User: The target is a short-chain dehydrogenase/reductase (SDR) from Bartonella.

Target sequence: MFYITAATLPYLKKEIRADIINISSIWGVEYNPSLISYSSSKFAVEGYTGGLRLWGMPQNIRVCSIQVDKVNTDFRRNFKGFPEIPPENLAKMLHPDNIASAVNFILSSSNTAQISSIRLDVPLWYQV

Starting minibinder: SEIVKKTDKYTVIRYKLDDGSIVDILRGKNRVIIFIEEPDDDEEERDAAYEIGEKIYELIDNR

A model of the two together, with the target as the first chain:
Amino acid sequence: MFYITAATLPYLKKEIRADIINISSIWGVEYNPSLISYSSSKFAVEGYTGGLRLWGMPQNIRVCSIQVDKVNTDFRRNFKGFPEIPPENLAKMLHPDNIASAVNFILSSSNTAQISSIRLDVPLWYQV
Amino acid sequence: SEIVKKTDKYTVIRYKLDDGSIVDILRGKNRVIIFIEEPDDDEEERDAAYEIGEKIYELIDNR
């Protein structure tokens, strides 16, 4: 995470609007006893992102976190050497277009509002 | 770093950081857009990050 700040600083100028969009995880804002270590690291990423957001707002830098679940990609379905994913598990994934729509919403916002996060859940995981 | 895409409106420069993070910097005349995809232990999540990035760039090109 800290190396990201060093790589991006040369491109950040107060006269030019910058949007930093972190593709993050729902496990950075939700608890899962099966993912204690992974979720802890993602909470730290969300914490760093929030600090960067506050640092950036007076400098014409907008910082948003998109918190996603697993994404159904052509690579997951078609990569040789990966096991086939059962159809019921594919139905419990986001599509890349879901993330692209969230990005479009963030980029279309005016300078008068900071979109701080967008969480994308898969509703099928929550059905009884 | 590498130039991943170049259009009349934007140039996309990709950095692969030592910790496995991918940072894409989209430079335009009046705007900078930076996408960050943190490293995951899951190979499938890493490959998903690449495909999401390509979809996002297609969306930006069509605006």
């Amino acid at each position: 995470m800290f190396y990201i700040t060093a790589a991006t600083l040369p491109y950040l100028k107060k006269e030019i609007r910058a949007d930093i969009i972190n593709i993050s995880s729902i496990w950075g804002v939700e608890y899962n006893p099966s993912l204690i270590s992974y979720s802890s690291s993602k909470f730290a990423v969300e914490g760093y992102t929030g600090g960067l957001r506050l640092w950036g707002m007076p400098q014409n830098i907008r910082v948003c976190s998109i918190q996603v679940d697993k994404v159904n990609t052509d690579f997951r379905r078609n990569f040789k050497g990966f096991p086939e994913i059962p159809p019921e598990n594919l139905a419990k994934m986001l599509h890349p277009d879901n993330i692209a729509s969230a990005v479009n919403f963030i980029l279309s916002s005016s300078n008068t509002a900071q979109i701080s996060s967008i969480r994308l859940d898969v509703p099928l995981w929550y059905q009884v | 770093s590498e130039i991943v895409k170049k259009t009349d409106k934007y140039t996309v420069i990709r950095y692969k950081l030592d910790d496995g993070s991918i940072v894409d910097i989209l430079r335009g005349k009046n705007r900078v857009i930076i996408f960050i995809e943190e490293p995951d232990d899951d190979e499938e999540e890493r490959d998903a990050a690449y495909e999401i990035g390509e979809k996002i760039y297609e969306l930006i090109d069509n605006r």

Reply: Every structure and binding effect described here is predicted by computation, not measured.

User: What does isoleucine in place of the binder's Phe35 do?

Reply: It is predicted to boost binding, and this variant becomes the parent for further changes. From the binder's fourth strand, phenylalanine touches target Ile21 and Val103, whereas isoleucine meets Ile21 and Ile23. A smaller, β-branched side chain suits a strand and may fit these aliphatic neighbours better. Elsewhere, binder Glu51 gains a salt bridge to target Arg77.

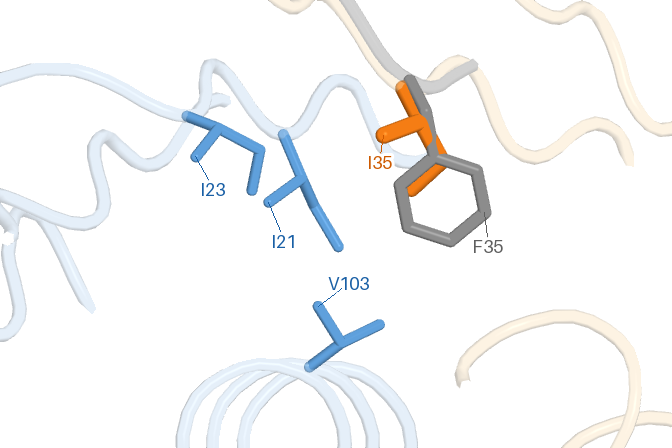
Isoleucine (orange) in place of Phe35 (gray), with target Ile21, Ile23 and Val103 (blue). Throughout, dashed lines are the polar contacts of just the one model drawn; the text counts only contacts that most of the models share.

User: And aspartate in place of Ala48?

Reply: Predicted affinity increases, so the change is kept. This helix position stays against target Thr73 and adds a salt bridge to target Arg76, which binder Asp40 now also pairs with. Matching the arginine's charge plausibly helps, as may new backbone hydrogen bonds from binder Glu38 and Pro39.

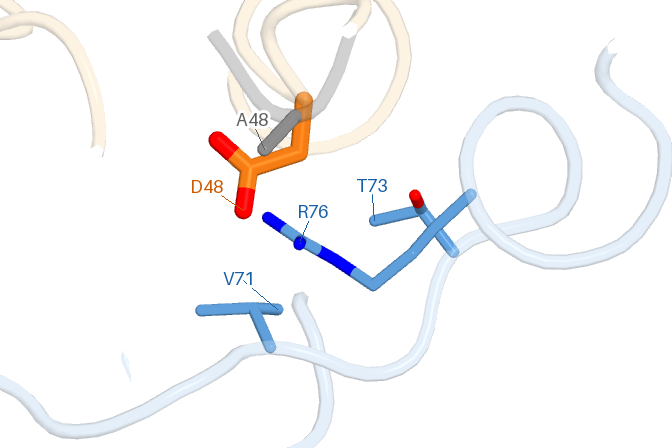
Aspartate in place of Ala48, with target Val71, Thr73 and Arg76.

User: What about valine in place of Ile34?

Reply: The predicted effect is neutral, and the parent stays. Both residues touch target Thr8 and Ile20 and pair the fourth strand's backbone with target Asp19 and Ile21. Isoleucine's extra carbon appears dispensable.

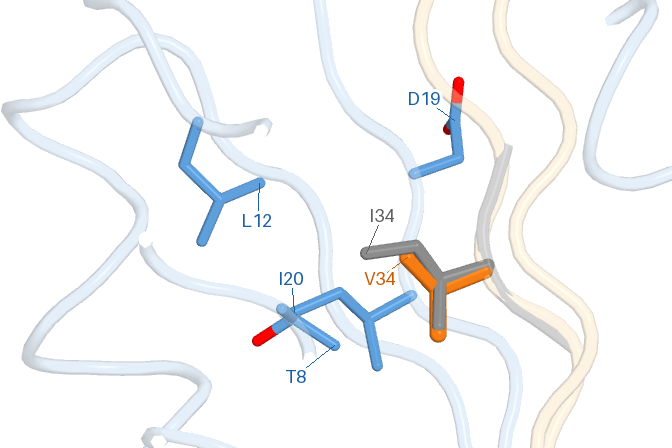
Valine in place of Ile34, with target Thr8, Leu12, Asp19 and Ile20.

User: How does phenylalanine in place of Glu37 fare?

Reply: It is expected to enhance affinity and is carried forward. Old and new side chains both lie against target Ile23 from the fourth strand. An aromatic ring is probably a better partner for that nonpolar surface than a carboxylate, which is costly to shield from water.

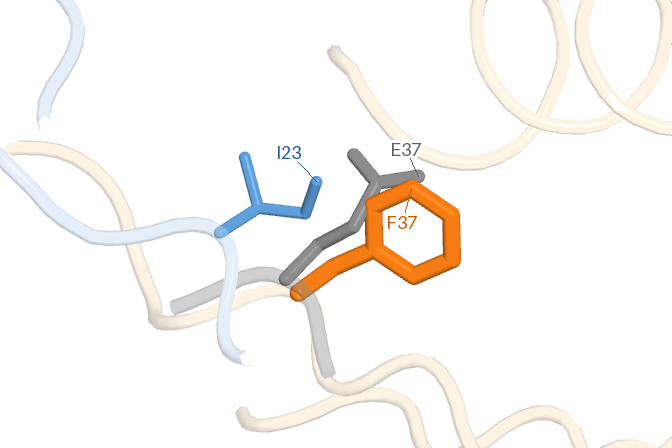
Phenylalanine in place of Glu37, with target Ile23.

User: Tryptophan in place of Glu38?

Reply: Predicted affinity holds steady, so glutamate stays. From this loop, tryptophan keeps a hydrogen bond to target Asn22 and reaches target Ile4 and Tyr48. However, the backbone pairing with target Ile23 goes, as does the salt bridge between binder Asp40 and target Arg76. Gains and losses may cancel.

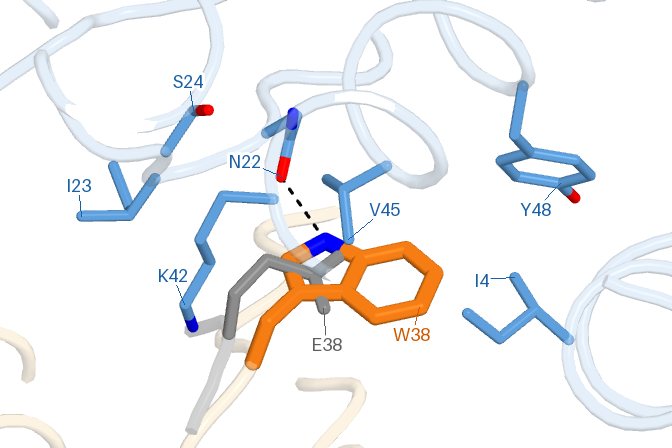
Tryptophan in place of Glu38, with target Ile4, Asn22, Ile23, Val45 and Tyr48.

User: What happens with tryptophan in place of Arg31?

Reply: Binding is predicted to stay about the same, and the parent is retained. Arginine, early in the fourth strand, forms a salt bridge with target Asp19 and a hydrogen bond to the backbone of target Leu107. Tryptophan only grazes target Ile16 and Arg17. Removing a positive charge near target Arg62 may offset the lost bonds.

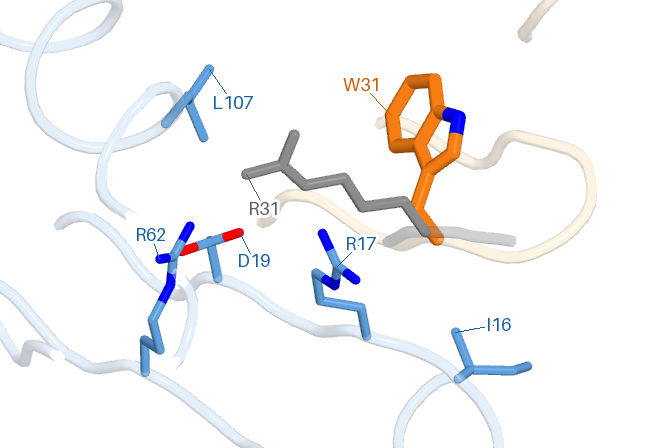
Tryptophan in place of Arg31, with target Ile16, Arg17, Asp19, Arg62 and Leu107.

User: And tryptophan in place of Ser21?

Reply: The predicted effect is neutral, so serine remains. On the third strand, it hardly reaches target Ile4, while tryptophan rests against target Met1, Ile4 and Val45. Covering more nonpolar surface here brings no evident benefit.

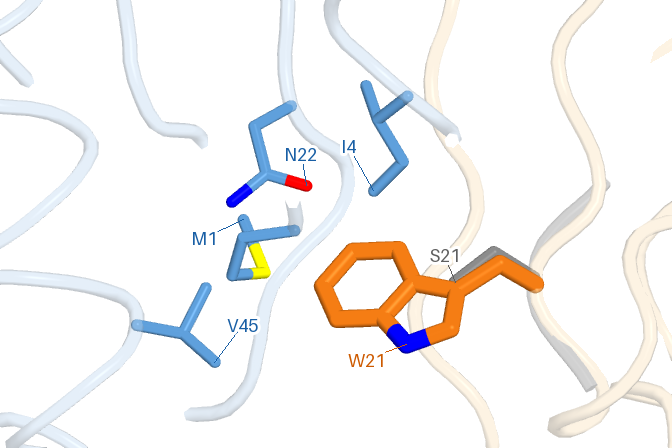
Tryptophan in place of Ser21, with target Met1, Ile4, Asn22 and Val45.

User: What does phenylalanine in place of Val23 do?

Reply: It leaves predicted affinity essentially unchanged and is not kept. The ring turns the third strand's glancing contact with target Ile4 and Thr8 into a fuller one that includes Ala7. Binder Asp40 loses its salt bridge to target Arg76, which might counter that gain.

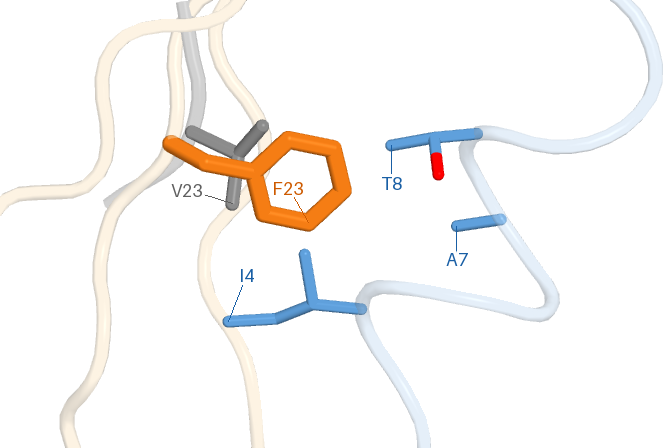
Phenylalanine in place of Val23, with target Ile4, Ala7 and Thr8.

User: Alanine in place of Pro39?

Reply: No real shift in affinity is expected, and proline stays. This loop residue hydrogen-bonds to target Lys42 through its backbone, which alanine also does. Nearby, binder Asp40 gains a salt bridge to that lysine, while binder Glu38 loses its hydrogen bonds to target Asn22 and Ile23, perhaps an even trade.

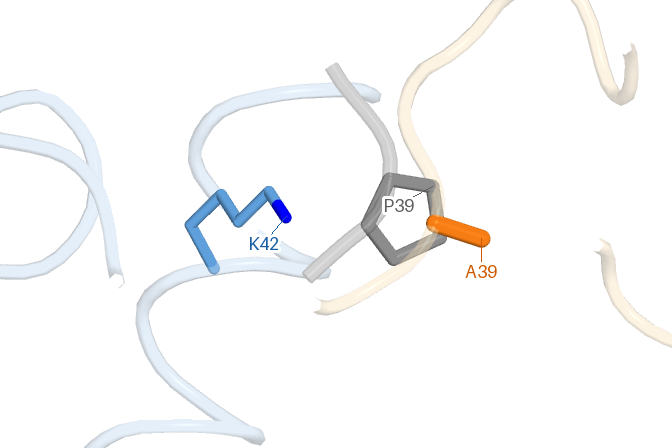
Alanine in place of Pro39, with target Lys42.

User: How about tyrosine in place of Leu59?

Reply: Predicted binding is similar, so the parent stands. Leucine, on the binder's helix, touches target Ala100, and tyrosine extends that contact to target Ser101 and Asn104. These added neighbours are polar and may offer little reward for being covered.

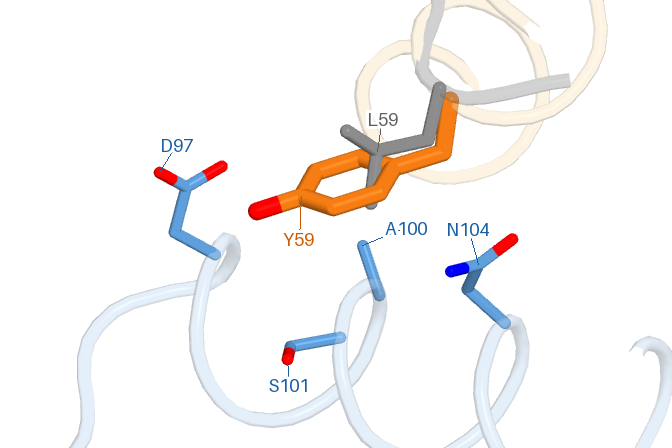
Tyrosine in place of Leu59, with target Asp97, Ala100, Ser101 and Asn104.

User: And lysine in place of Phe37?

Reply: It is predicted to diminish binding, so phenylalanine stays. Lysine still reaches target Ile23, but neighbouring binder Glu38 loses its hydrogen bond to target Asn22 and some close packing. Both glutamate and lysine trail phenylalanine here, suggesting that this patch prefers a nonpolar partner to either charge.

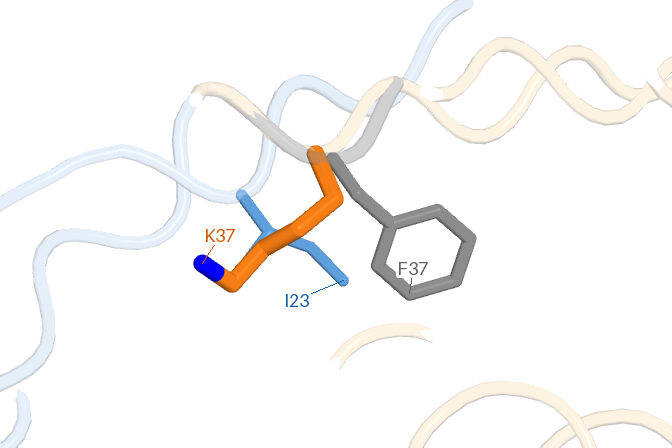
Lysine in place of Phe37, with target Ile23.

User: What about arginine in place of Ile13?

Reply: The predicted effect is negligible, and the change is dropped. In this comparison, either side chain only brushes target Tyr11 from the second strand, which may be why such different chemistry is tolerated.

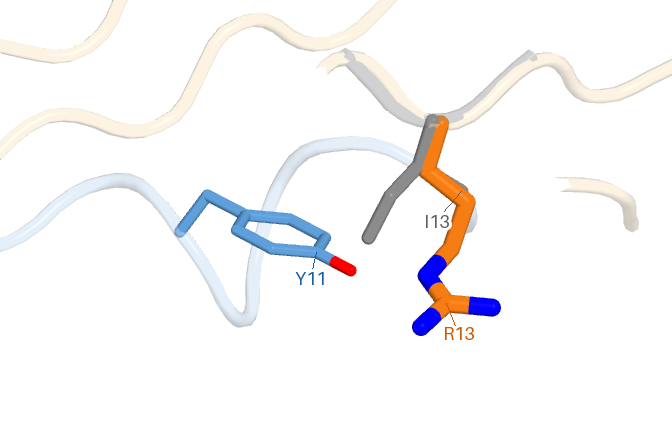
Arginine in place of Ile13, with target Tyr11.

User: Tyrosine in place of Ile56?

Reply: Predicted affinity decreases, and the parent keeps isoleucine. Both side chains meet target Ala100 and Val103, so the contacts alone do not explain it. A bulky ring with a polar tip may fit poorly between the binder's helix and the target's.

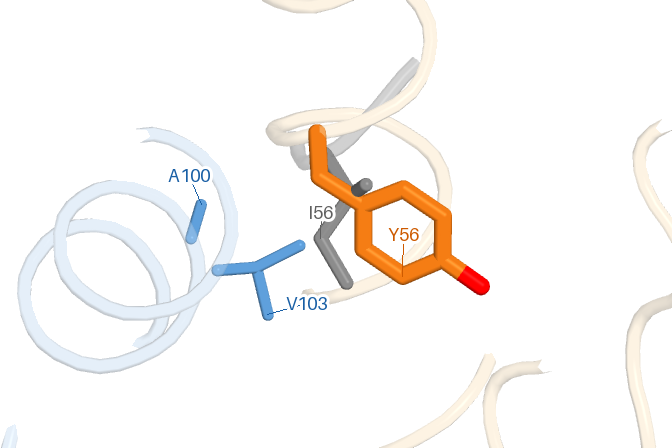
Tyrosine in place of Ile56, with target Ala100 and Val103.

User: What about aspartate in place of Glu45, together with alanine in place of Gly53?

Reply: The predicted effect is positive, and both changes join the parent. Neither loop position 45 nor helix position 53 has a lasting target contact before or after, so contacts offer no explanation. Alanine generally stabilizes a helix relative to glycine, but neither change can be credited alone.

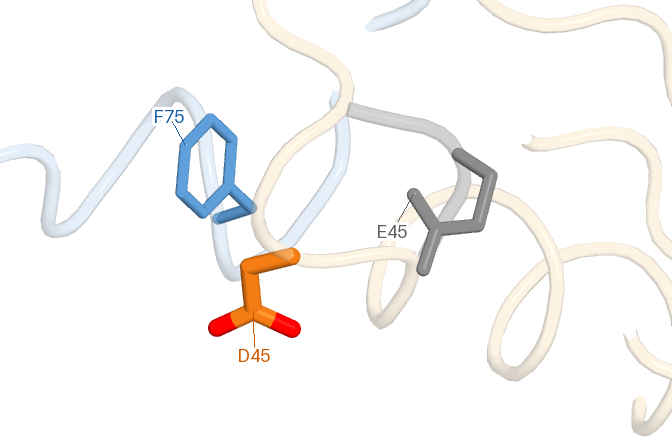
Aspartate in place of Glu45, with the old binder overlaid on the new pose and target Phe75 drawn.

User: How does glycine in place of Arg31 fare?

Reply: It is expected to reduce affinity sharply, so arginine stays. The binder shifts on the target, and the salt bridge to target Asp19 and the contacts with target Leu107 disappear. Glycine bonds to the backbone of Asp19, but binder Val32 loses its pairing with target Arg17 and Asp19. Since tryptophan is tolerated without the salt bridge, the likelier problem is that flexible glycine unsettles the strand.

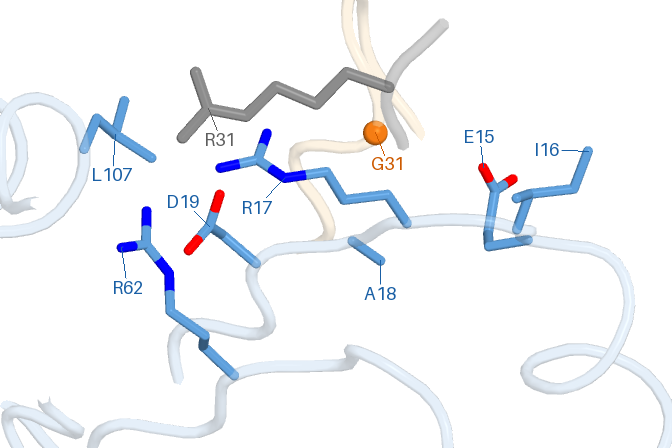
Glycine in place of Arg31, with target Arg17, Ala18, Asp19, Arg62 and Leu107.

User: And leucine in place of Arg31, together with valine in place of Asp40?

Reply: The predicted effect is negative, and neither is kept. Leucine gives up arginine's bonds and only skims target Ile16 and Arg17. Valine loses the loop's hydrogen bond to target Tyr38 and salt bridge to target Arg76, and binder Glu38 and Pro39 lose backbone bonds. The tolerance for tryptophan at 31 casts suspicion on the loop change, but this variant cannot separate them.

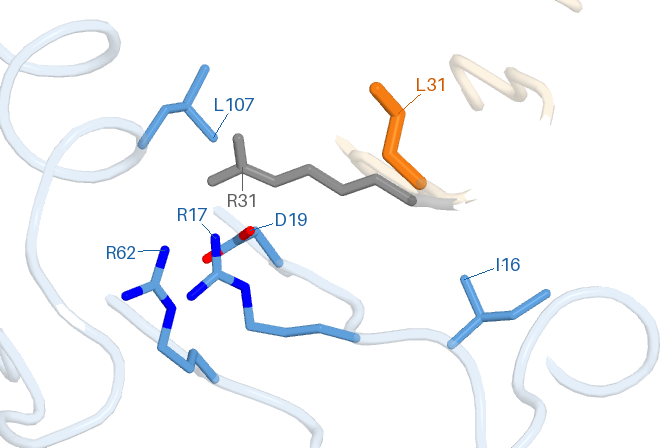
Leucine in place of Arg31, with target Ile16, Arg17, Asp19, Arg62 and Leu107.

User: Valine in place of Ile36?

Reply: Predicted affinity is about level, leaving the parent as it is. Valine preserves the contacts with target Ile4 and Asn22 and the backbone pairing with target Ile21 and Ile23. Either β-branched residue seems to serve the fourth strand.

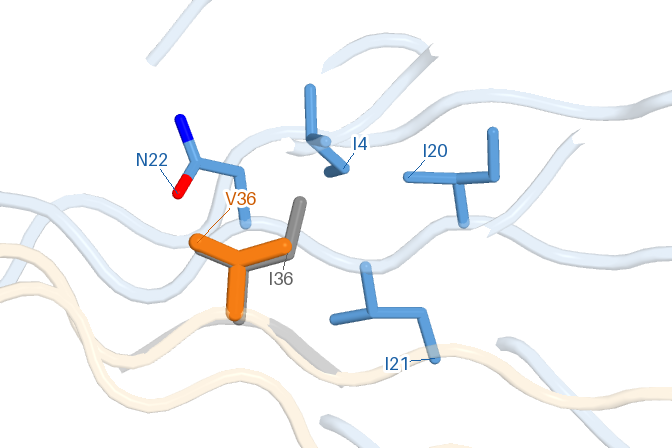
Valine in place of Ile36, with target Ile4, Ile20, Ile21 and Asn22.

User: What does aspartate in place of Asn30 do?

Reply: It has little predicted effect, so asparagine remains. Both sit in a loop at the fringe of target Ile16 and Arg17, and the new negative charge forms no salt bridge with that arginine.

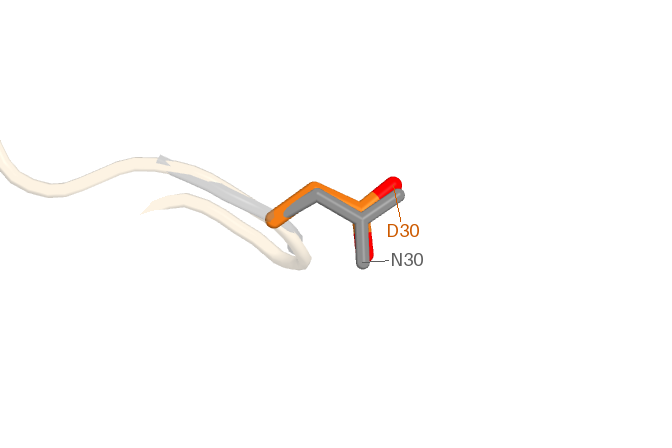
Aspartate in place of Asn30, with no target residue near enough to draw.

User: And arginine in place of Lys55?

Reply: Expected affinity is much the same, and lysine stays. From the helix, lysine lies against target Pro96 and Asp97, while arginine exchanges that contact for a salt bridge with Asp97. Competition from water may limit what such a pair adds.

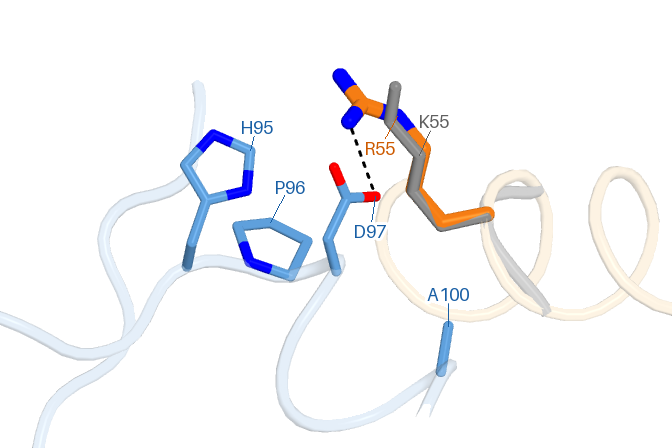
Arginine in place of Lys55, with target His95, Pro96, Asp97 and Ala100.

User: Which design ranks best overall?

Reply: The one carrying Ile35, Phe37, Asp45, Asp48 and Ala53. It is predicted to bind far better than the start, with a confidently modelled interface.

Its sequence: SEIVKKTDKYTVIRYKLDDGSIVDILRGKNRVIIIIFEPDDDEEDRDDAYEIAEKIYELIDNR

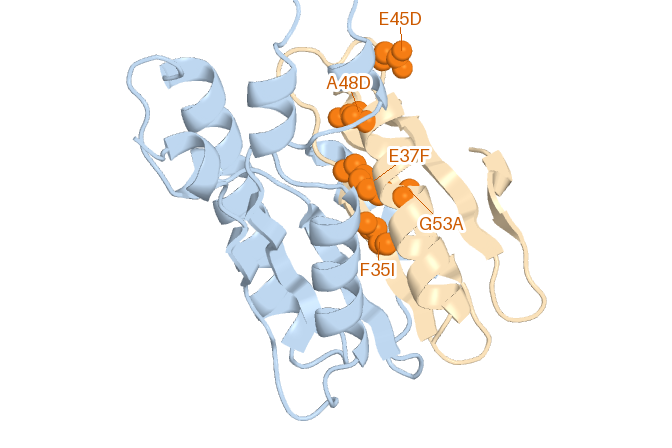
The whole final complex, with the target pale blue, the binder pale orange and side chains that differ from the start as orange spheres.

User: What does this target want from a binder?

Reply: The predictions favor a binder strand whose backbone pairs with the target's from Arg17 to Ile23, through binder positions 32, 34 and 36 and the adjoining loop residue 38. They favor β-branched nonpolar side chains at binder positions 34 to 36, with valine sufficient at 34 or 36, and phenylalanine at 37 against target Ile23.

Acidic residues suit the region near target Arg76. Binder Asp40 pairs with it, and aspartate is preferred to alanine at 48, although that salt bridge is absent from the final model. On the binder's helix, Glu51 pairs with target Arg77, while aliphatic Ile52, Ile56, Leu59 and Ile60 cover the target helix from Pro96 to Leu107.

The predictions argue most strongly against glycine at binder position 31, and also against a charge at 37, tyrosine at 56, and leucine at 31 combined with valine at 40. Larger aromatic side chains at 21, 23, 38 or 59 reach more of the target without raising predicted affinity.